# Worked Problems in Binder Design: A Helical Minibinder on bL25

The target is bacterial large ribosomal subunit protein bL25, which binds 5S ribosomal RNA in the ribosome.

Target sequence: MKRISLKVMKRDTMKKSDLRKLRENDLVPGVIYGEGVKDNILISVPLKDIIDLIRLESEEDFLIELEIEKSRKKYIAVLQDEQFNPVTDEVTHIDFYSVSLDKPITSKVPIHFIGEPIGAKEGGVLFRTLYEIELEAKPLDLPSFIEVNINELKIGDSIHISDLEIPSNVKILHNPNETVVTVSTPTKEEVKVEEVPVEAEEVTQEGAETQATTQETKEKKEEKK

The binder is a small helical protein of 84 residues.

Starting design: SPARQFGGSERRQRRRSLLRAVRAYMREKGFPEELIDRVLYRALPAPEAYERNPEEVERKYRPFFPDEEDFEEFREFLRRLLGQ

Predicted complex (target, then binder):
Amino acid sequence: MKRISLKVMKRDTMKKSDLRKLRENDLVPGVIYGEGVKDNILISVPLKDIIDLIRLESEEDFLIELEIEKSRKKYIAVLQDEQFNPVTDEVTHIDFYSVSLDKPITSKVPIHFIGEPIGAKEGGVLFRTLYEIELEAKPLDLPSFIEVNINELKIGDSIHISDLEIPSNVKILHNPNETVVTVSTPTKEEVKVEEVPVEAEEVTQEGAETQATTQETKEKKEEKK
Amino acid sequence: SPARQFGGSERRQRRRSLLRAVRAYMREKGFPEELIDRVLYRALPAPEAYERNPEEVERKYRPFFPDEEDFEEFREFLRRLLGQ
């Protein structure tokens, strides 16, 4: 898993007026805690850097190397939590959890689907069952993302967990038979057409047959009584 | 479990998973990356906000889908993704 460096400033204050001044200067109050941290470390972080990290999370997994200014201490951390202003949706506070590189972690690693399947070009529907794969390993052994090539998928083809090329030093927390992605038919238009004629025919045929069958059945039962 | 779960709190993991799924969906539909980024980071709040008031969230992202069919398809995708 890749590491992203982030410089942060230590702060000594928890006063609301001081925290408001930080936010007015595009700084987000934060805290570091977790492995190897005895007492919570109060920090401030540039808002732009937090936005950049949150945007990167939509693409890949990463560790954060926190560098405290005017200190030689570094922490390897993850974004643990954040607080938002419910009106503006702006980040108002951020938590970092310091992690040990020697302990295994579990992560939902994003899938990058590569290419355009043959089946989709021919009218098939690409259906992604999974967007992430749950893996377990030490932080530096985990991939930041998994590439899945879908170019060769024809209508009716699927890729399963067992088909993936994942490093052997990583534990996969999925059933090997689980589907990752499939190309199916019919298209939504074909499905709608098939459903409409079948439903209309079934309703019309069932209504007529059911009424006729019900009447005949009732008459036969009454006569046999 | 002995292994700590990466990615922070459960709430953070849900938001991250949401953003990843929506990006993959919009890329498949051929939307430009700049539009996708605006939807993800300016129009889609945390999943908890969607659960509280889905109609308000829909109003936030509606302007990014001027084609009515695109909007309806995205709304259905998002509803399925969030278990609505």
């Amino acid at each position: 898993m890749k590491r992203i460096s982030l410089k942060v400033m230590k702060r000594d204050t928890m006063k609301k007026s001081d925290l408001r001044k930080l936010r007015e200067n595009d700084l987000v109050p934060g805290v570091i805690y977790g492995e190897g941290v005895k007492d919570n470390i109060l920090i401030s972080v540039p808002l732009k850097d937090i936005i950049d990290l949150i945007r990167l999370e939509s693409e890949e997994d990463f560790l954060i190397e926190l560098e405290i200014e005017k200190s030689r201490k570094k922490y390897i951390a993850v974004l643990q939590d954040e607080q938002f202003n419910p009106v503006t949706d702006e980040v108002t506070h951020i938590d970092f959890y310091s992690v040990s590189l020697d302990k295994p972690i579990t992560s939902k690693v994003p899938i990058h689907f590569i290419g355009e399947p043959i089946g989709a070009k021919e009218g098939g529907v690409l259906f992604r069952t999974l967007y992430e794969i749950e893996l377990e390993a030490k932080p530096l052994d985990l991939p930041s993302f998994i590439e899945v090539n879908i170019n060769e998928l024809k209508i009716g083809d699927s890729i399963h967990i067992s088909d993936l090329e994942i490093p052997s030093n990583v534990k996969i927390l999925h059933n090997p038979n689980e589907t990752v992605v499939t190309v199916s038919t019919p298209t939504k238009e074909e499905v709608k057409v098939e459903e409409v004629p079948v439903e209309a025919e079934e309703v019309t045929q069932e209504g007529a047959e059911t009424q006729a069958t019900t009447q005949e059945t009732k008459e036969k039962k009454e006569e046999k009584k | 479990s002995p292994a700590r779960q990466f990615g922070g709190s459960e709430r953070r993991q849900r938001r991250r998973s949401l953003l990843r799924a929506v990006r993959a969906y919009m890329r498949e539909k051929g939307f430009p990356e700049e539009l996708i980024d605006r939807v993800l980071y300016r129009a889609l709040p945390a999943p908890e906000a969607y659960e509280r008031n889905p109609e308000e969230v829909e109003r936030k992202y509606r302007p990014f889908f001027p084609d009515e069919e695109d909007f309806e398809e995205f709304r259905e995708f998002l509803r399925r993704l969030l278990g609505q």

All structures here, and all verdicts on binding, are a prediction model's plausible estimates; nothing has been measured.

In the starting model, the binder's N-terminal loop runs beside target strands, sharing backbone hydrogen bonds with Gln80 and Thr106. Its first helix is rich in arginine and faces an acidic patch: Glu57, Glu59, Asp61, Asp81, Glu82 and Glu132 of the target. From the second helix, binder Tyr41 lies against Ile54 and Arg55, and from the third, Lys60 pairs with Asp89.

Each step swaps one or more binder residues in the parent, the best design so far. A swap is carried forward only if the new design is predicted to bind better.

## Step 1: Ser9→Thr and Arg12→Gln

Problem. In the loop, Ser9 bonds to Gln80 through both its backbone and its side chain. In helix 1, Arg12 forms salt bridges with Glu57 and Glu82 and reaches the backbone of Leu79. Would Ser9→Thr with Arg12→Gln be a step backward for this binder?

Solution. No, a step forward: predicted binding improves, and both swaps enter the parent. Thr9 keeps the backbone bond to Gln80 and rests on Gln80 and Asp81. Gln12 gives up its charge but still hydrogen-bonds to Glu57 and Glu82. Its amide, which can both donate and accept hydrogen bonds, may suit this polar spot, though the two swaps' effects can't be separated.

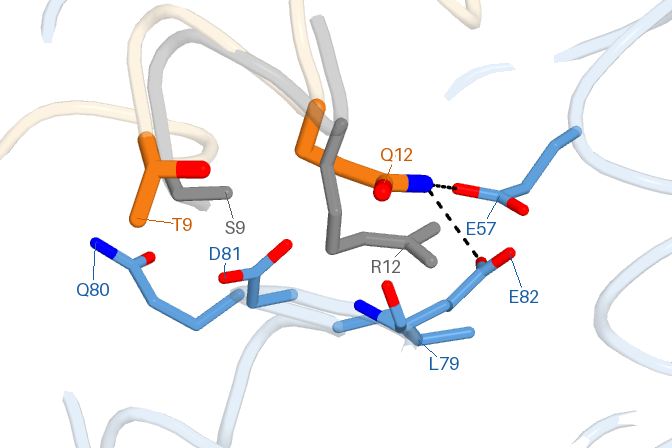
Close-up of Arg12→Gln and Ser9→Thr, with the old side chains gray, the new ones orange and target residues Glu57, Leu79, Gln80, Asp81 and Glu82 blue. Here and below, any dashes link polar atoms that lie close in one sampled model; only those that persist from model to model count as bonds in the text.

## Step 2: Pro2→His, Arg15→Phe and Glu28→Leu

Problem. Pro2 has no steady contact with the target. Arg15, in helix 1, pairs with Glu82 and lies over Phe84; Glu28, at the same helix's far end, pairs with Arg128. True or false: these swaps strengthen binding to the target.

Solution. False; predicted binding gets much weaker, and the parent stays as it was. Phe15 still covers Phe84, Leu28 now meets Leu126, and His2 finds nothing. Losing two salt bridges at once is a likely reason, but the trio can't be untangled.

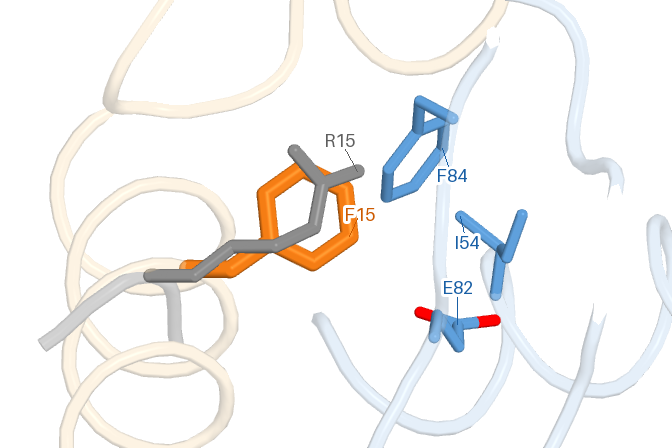
Close-up of Arg15→Phe, with target residues Ile54, Glu82 and Phe84.

## Step 3: Phe6→Tyr and Glu28→Arg

Problem. In the parent, loop residue Phe6 rests on Thr106, and Glu28 pairs with Arg128. What are Phe6→Tyr and Glu28→Arg likely to do to binding?

Solution. Likely diminish it, the model predicts, so the parent is kept. Tyr6 actually gains neighbors, among them Met1, Val78 and Ile105, and bonds to the backbone of Phe62. Arg28, however, now sits near Arg128, and two positive charges repel. That may contribute, as may the backbone bonds to Thr106 that Gln5 and Gly7 lose.

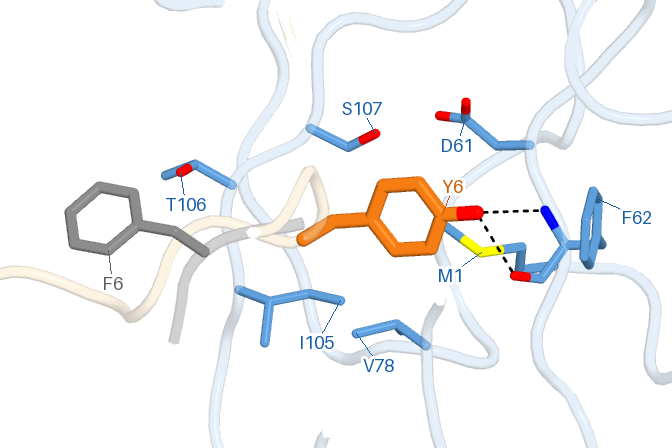
Close-up of Phe6→Tyr, with target residues Met1, Asp61, Phe62, Val78, Ile105, Thr106 and Ser107.

## Step 4: Gln5→Arg

Problem. Loop residue Gln5 lies against Tyr97, Val99 and Ile105. Its side chain bonds to the backbone of Ser100 and Lys103, and its own backbone bonds to Thr106. Does Gln5→Arg undermine what the parent already does well against the target?

Solution. Yes, it undermines it: predicted binding is worse, and the swap is dropped. Arg5 only grazes Thr106, and Gly7 and Gly8 lose their backbone bonds to the target too. A bulky positive charge is probably a poor match for a largely nonpolar surface with Lys103 close by.

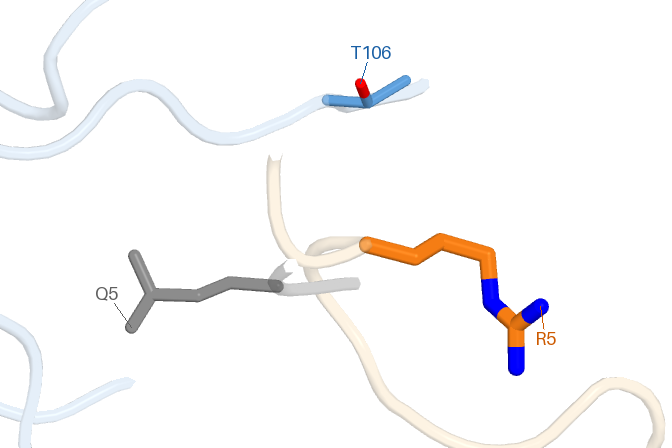
Close-up of Gln5→Arg, the old binder laid onto the new pose, with target residue Thr106.

## Step 5: Thr9→Leu and Phe77→Val

Problem. Thr9 shares a backbone bond with Gln80 and touches Asp81. Phe77, in helix 4, makes only slight contact with Tyr131. Would this pair of swaps be a step backward for the binder?

Solution. Yes, predicted binding worsens greatly, and the parent is unchanged. The model can't place the new design on the target with confidence, so there are no new contacts to interpret. Nor can the blame be divided between the two swaps.

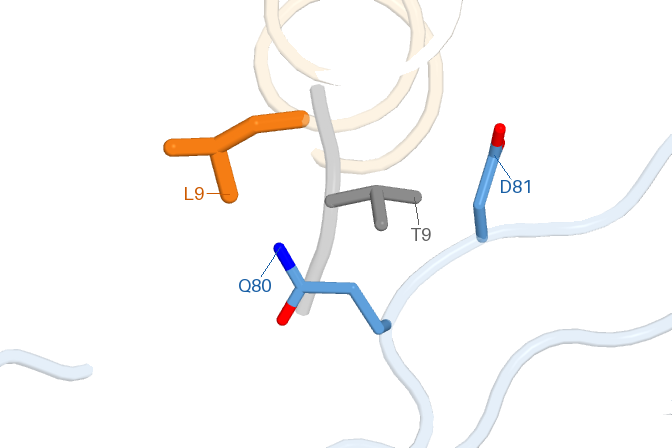
Close-up of Thr9→Leu, with target residues Gln80 and Asp81.

## Step 6: Gln5→Arg, Gln12→Ala and Arg20→His

Problem. Gln5 and Gln12 make the contacts already described. Arg20, mid-helix, forms salt bridges with Asp61 and Glu132, bonds to the backbone of Glu57, Glu60 and Lys108, and rests on Ser58 and Pro110. True or false: the three swaps together strengthen binding.

Solution. False; binding is predicted to get weaker, and none is kept. Arg5 now pairs with Glu35 and meets Tyr97, but Ala12 has no group left to hydrogen-bond with the acids. His20 keeps bonds to Glu57 and Glu132 while losing the rest of Arg20's polar network. These losses plausibly outweigh the new pairing, with no single culprit identified.

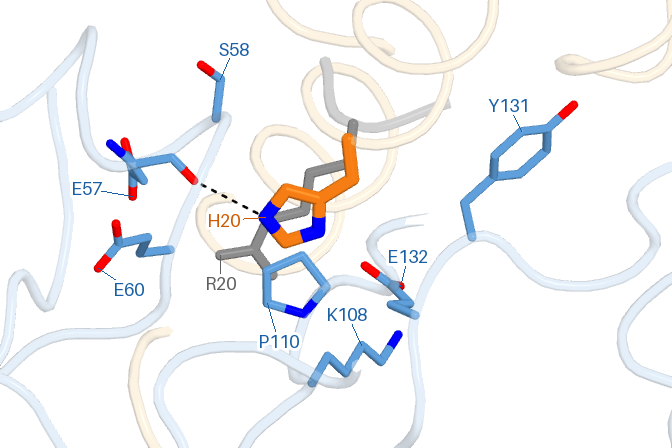
Close-up of Arg20→His, with target residues Glu57, Ser58, Glu60, Lys108, Pro110, Tyr131 and Glu132.

## Step 7: Leu81→Met

Problem. Leu81, in helix 4, has no steady contact with the target. What is Leu81→Met likely to do to binding?

Solution. Likely enhance it: the design is predicted to bind better, and Met81 joins the parent. The new side chain just reaches Tyr131. Elsewhere a few contacts come and go, including a lost salt bridge between Arg15 and Glu82. The contacts don't really explain the gain.

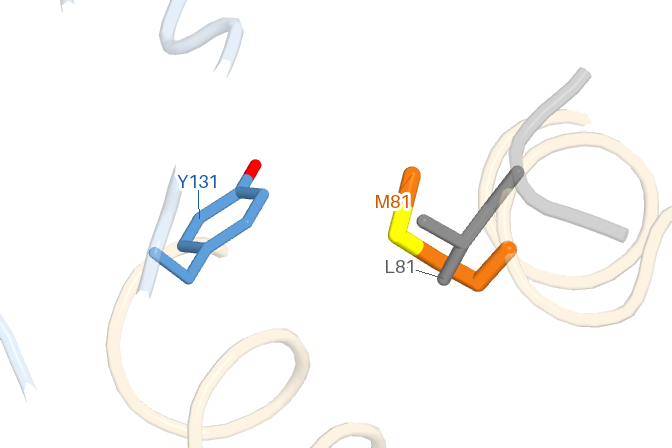
Close-up of Leu81→Met, with target residue Tyr131.

## Step 8: Asp37→Leu, Tyr41→Val and Leu44→Ala

Problem. All three residues are in helix 2. Asp37 pairs with Arg55, Tyr41 lies on Ile51 and Ile54, and Leu44 fits against Ile54 and Phe84. Do these swaps undermine what the parent already does well?

Solution. No, they build on it: predicted binding improves, and all three are carried forward. Leu37 still covers Arg55 without the salt bridge, Val41 touches the isoleucines lightly, and Ala44 keeps both its neighbors. Smaller side chains at 41 and 44 may let the helix sit more comfortably, but the trio was tested only together.

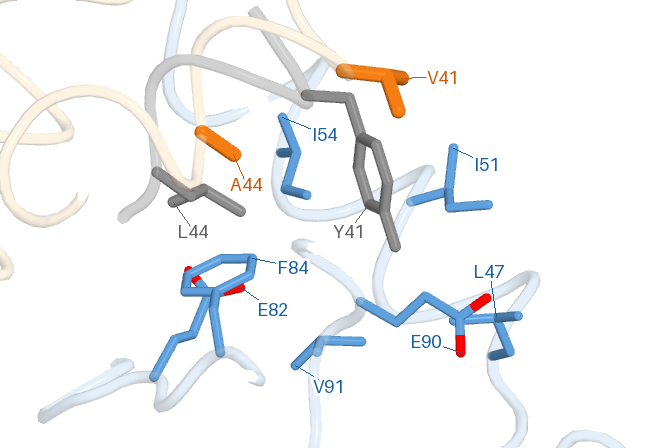
Close-up of Leu44→Ala and Tyr41→Val, with target residues Leu47, Ile51, Ile54, Glu82, Phe84, Glu90 and Val91.

## Step 9: Leu40→Gly

Problem. Leu40, also in helix 2, rests on Ser58. Would Leu40→Gly be a step backward for this binder?

Solution. Yes, predicted binding worsens sharply, and Leu40 stays. Gly40 touches nothing steadily, and the whole pose shifts. Glycine has no side chain to fill the space and tends to loosen helices, so the damage probably goes beyond one lost contact.

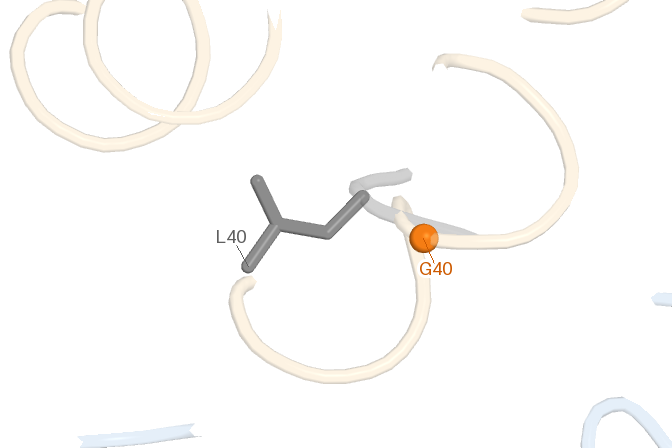
Close-up of Leu40→Gly, the old binder laid onto the new pose, with no target residue near enough to be drawn.

## Step 10: Gln5→Met, Glu28→Tyr and Pro45→Leu

Problem. In the parent, Gln5 touches Tyr97 and Ile105 and shares a backbone bond with Thr106. Glu28 pairs with Arg128, and Pro45, in helix 2, lies against Phe84 and Asp89. True or false: these swaps strengthen binding.

Solution. False; binding is predicted to be far weaker, and the parent stands. Met5 moves to Thr106 and Glu134 without the backbone bond. Tyr28 meets Pro117, Leu126 and Arg128 but can't replace the salt bridge, and Leu45 has no steady contact. Contacts lost at all three positions may add up.

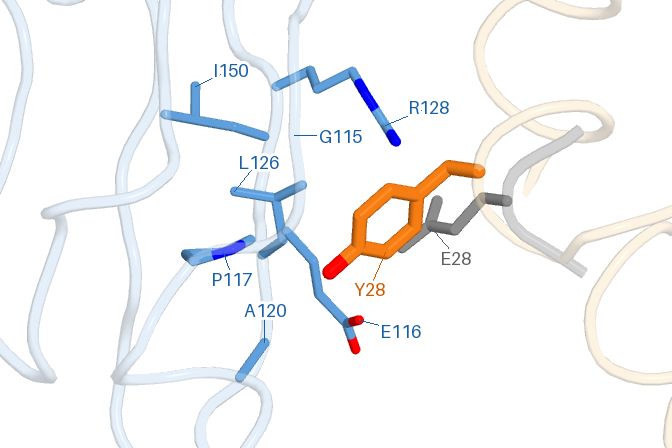
Close-up of Glu28→Tyr, with target residues Gly115, Glu116, Pro117, Ala120, Leu126, Arg128 and Ile150.

## Step 11: Gln5→Leu, Arg27→Glu and Tyr61→Phe

Problem. Gln5 sits as in the previous step. Arg27, in helix 1, pairs with Glu59, while Tyr61, in helix 3, has no steady contact. What are these swaps likely to do to binding?

Solution. Likely nothing: the prediction is about level, so the parent is retained. Leu5 keeps every contact Gln5 had, including the backbone bond. Glu27 loses its partner and Phe61 remains uninvolved. A new salt bridge from Arg20 to Asp61 may offset the one lost at 27.

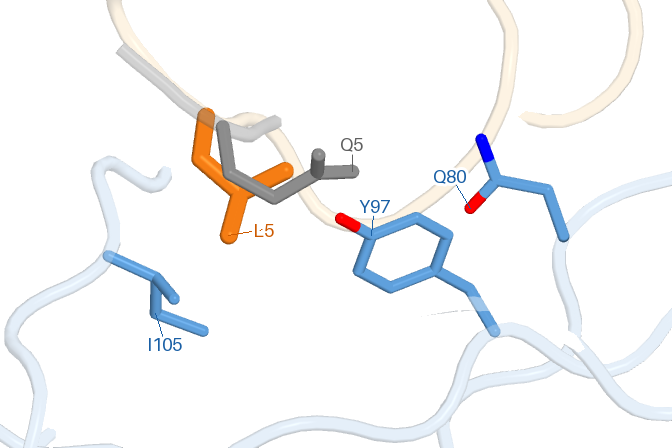
Close-up of Gln5→Leu, with target residues Gln80, Tyr97 and Ile105.

## Step 12: Gly8→Leu, Thr9→Ser and Arg11→Ala

Problem. Gly8 bonds to Gln80 through its backbone. Thr9 bonds to Gln80 and Asp81, and Arg11, at the start of helix 1, forms a salt bridge with Asp81. Do these swaps undermine what the parent does well?

Solution. Yes, they undermine it badly, by the model's estimate, and none is kept. Leu8 leans on Val78 but loses the backbone bond. Ser9 holds its bonds to Gln80 but not the one to Asp81, and Ala11 only brushes Asp81. Losing polar partners at Asp81 is a plausible cause, though not an isolated one.

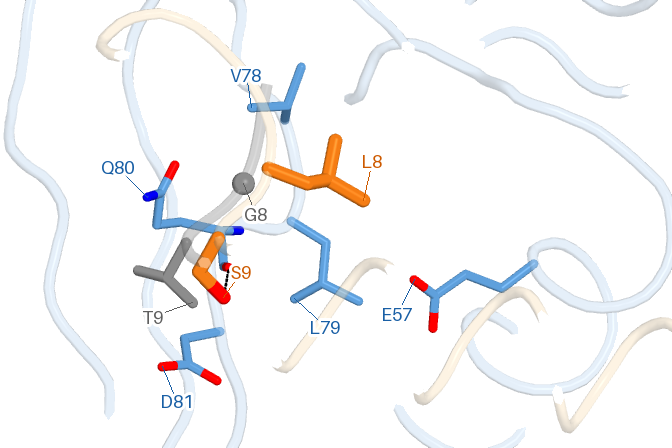
Close-up of Thr9→Ser and Gly8→Leu, with target residues Glu57, Val78, Leu79, Gln80 and Asp81.

## Step 13: Arg20→His

Problem. Arg20 still pairs with Glu132 and bonds to the backbone of Glu57, Glu60 and Lys108. Would Arg20→His, now on its own, be a step backward?

Solution. Yes, a large one in the prediction, and Arg20 stays. His20 keeps Glu57, Ser58, Pro110 and a hydrogen bond to Glu132, but loses the salt bridge and the bonds to Glu60 and Lys108. Histidine is shorter and usually uncharged near neutral pH, so it probably can't span this acidic pocket.

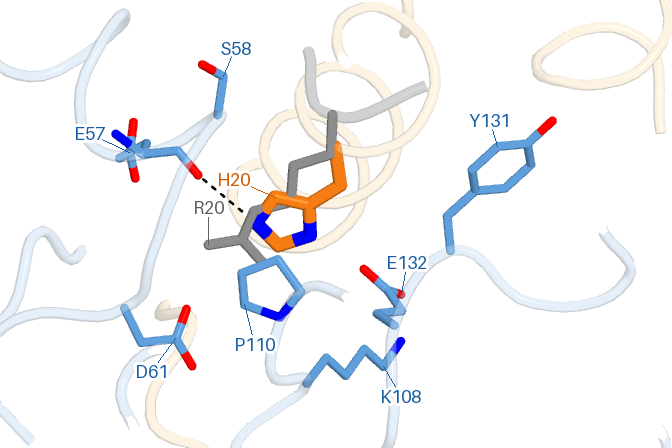
Close-up of Arg20→His, with target residues Glu57, Ser58, Asp61, Lys108, Pro110, Tyr131 and Glu132.

## Step 14: Phe6→Leu and Leu19→Tyr

Problem. Phe6 lies against Thr106 and Glu134. Leu19, in helix 1, rests on Ile54 and Ser58. True or false: this pair strengthens binding to the target.

Solution. False; predicted binding gets weaker, and the parent is unchanged. Leu6 shifts to Ile105, while Tyr19 keeps its neighbors and adds Glu57. Nearby, Gln12 loses its bond to Glu57. The bulkier Tyr19 may crowd that area, but the contacts don't settle which swap matters more.

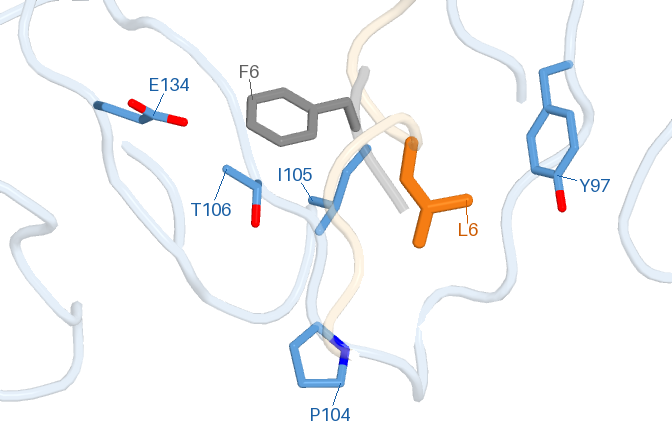
Close-up of Phe6→Leu, with target residues Tyr97, Pro104, Ile105, Thr106 and Glu134.

## Step 15: Arg4→Ala, Arg15→Tyr and Lys60→Ile

Problem. Loop residue Arg4 pairs with Glu136 and touches Thr106, despite having Lys171 nearby. Arg15 lies over Glu82 and Phe84, and Lys60 pairs with Asp89. What are these swaps likely to do to binding?

Solution. Likely diminish it, and by a wide margin in the prediction; the parent remains. Ala4 and Ile60 make only faint contact, and Tyr15 keeps Phe84 but not Glu82. Removing three positive charges from a site rich in acids is the likely common thread.

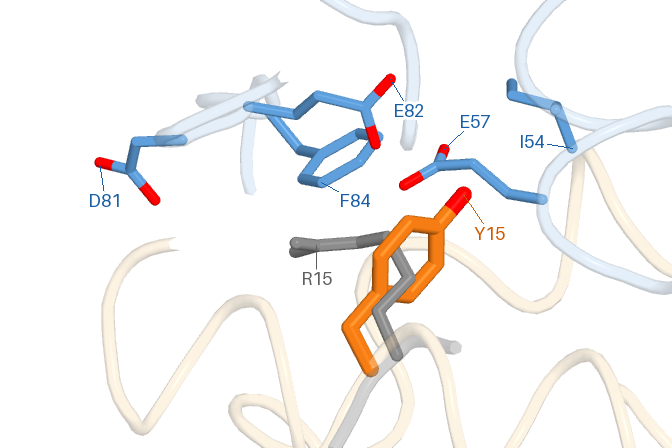
Close-up of Arg15→Tyr, with target residues Ile54, Glu57, Asp81, Glu82 and Phe84.

## The resulting design

The best design is the parent from Step 8. It carries Ser9→Thr, Arg12→Gln, Asp37→Leu, Tyr41→Val, Leu44→Ala and Leu81→Met, and is predicted to bind far better than the starting design.

Final design: SPARQFGGTERQQRRRSLLRAVRAYMREKGFPEELILRVLVRAAPAPEAYERNPEEVERKYRPFFPDEEDFEEFREFLRRMLGQ

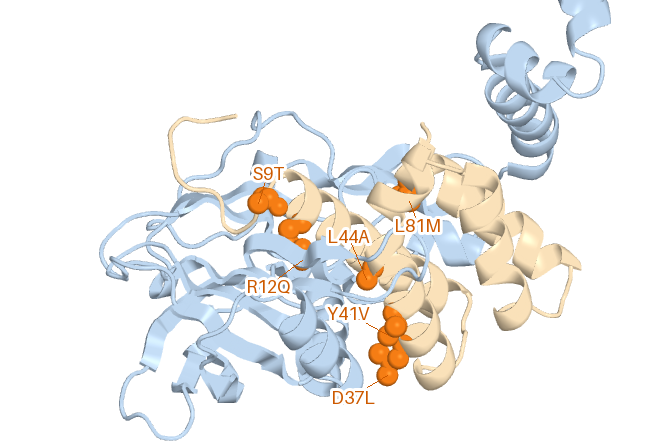
The whole final complex, target pale blue and binder pale orange, with the side chains that differ from the start as orange spheres.

## What this target wants from a binder

The predictions favor positive charge on helix 1, facing the target's acids. Arg20 is the clearest case: histidine fails there alone as well as in company. Arg11 and Arg15, with Arg4 in the loop and Lys60 in helix 3, look useful too, but were replaced only in groups. Charge isn't needed everywhere, since Gln12 belongs to an improved design and losing Arg27 is tolerated in one mixture.

The loop should keep its backbone bonds to Gln80 and Thr106. Position 5 favors an uncharged side chain that preserves them: glutamine or leucine serves, while arginine alone does not. Thr9 suits the polar edge at Gln80 and Asp81, and Phe6 has not been bettered, though its replacements always had company.

On helix 2, Leu40 should stay, and glycine there is best avoided. Small residues at 41 and 44, with leucine at 37, are favored as a set. At position 28, opposite the target's Arg128, glutamate is the safer choice: leucine, arginine and tyrosine all appear in weaker designs, though never alone.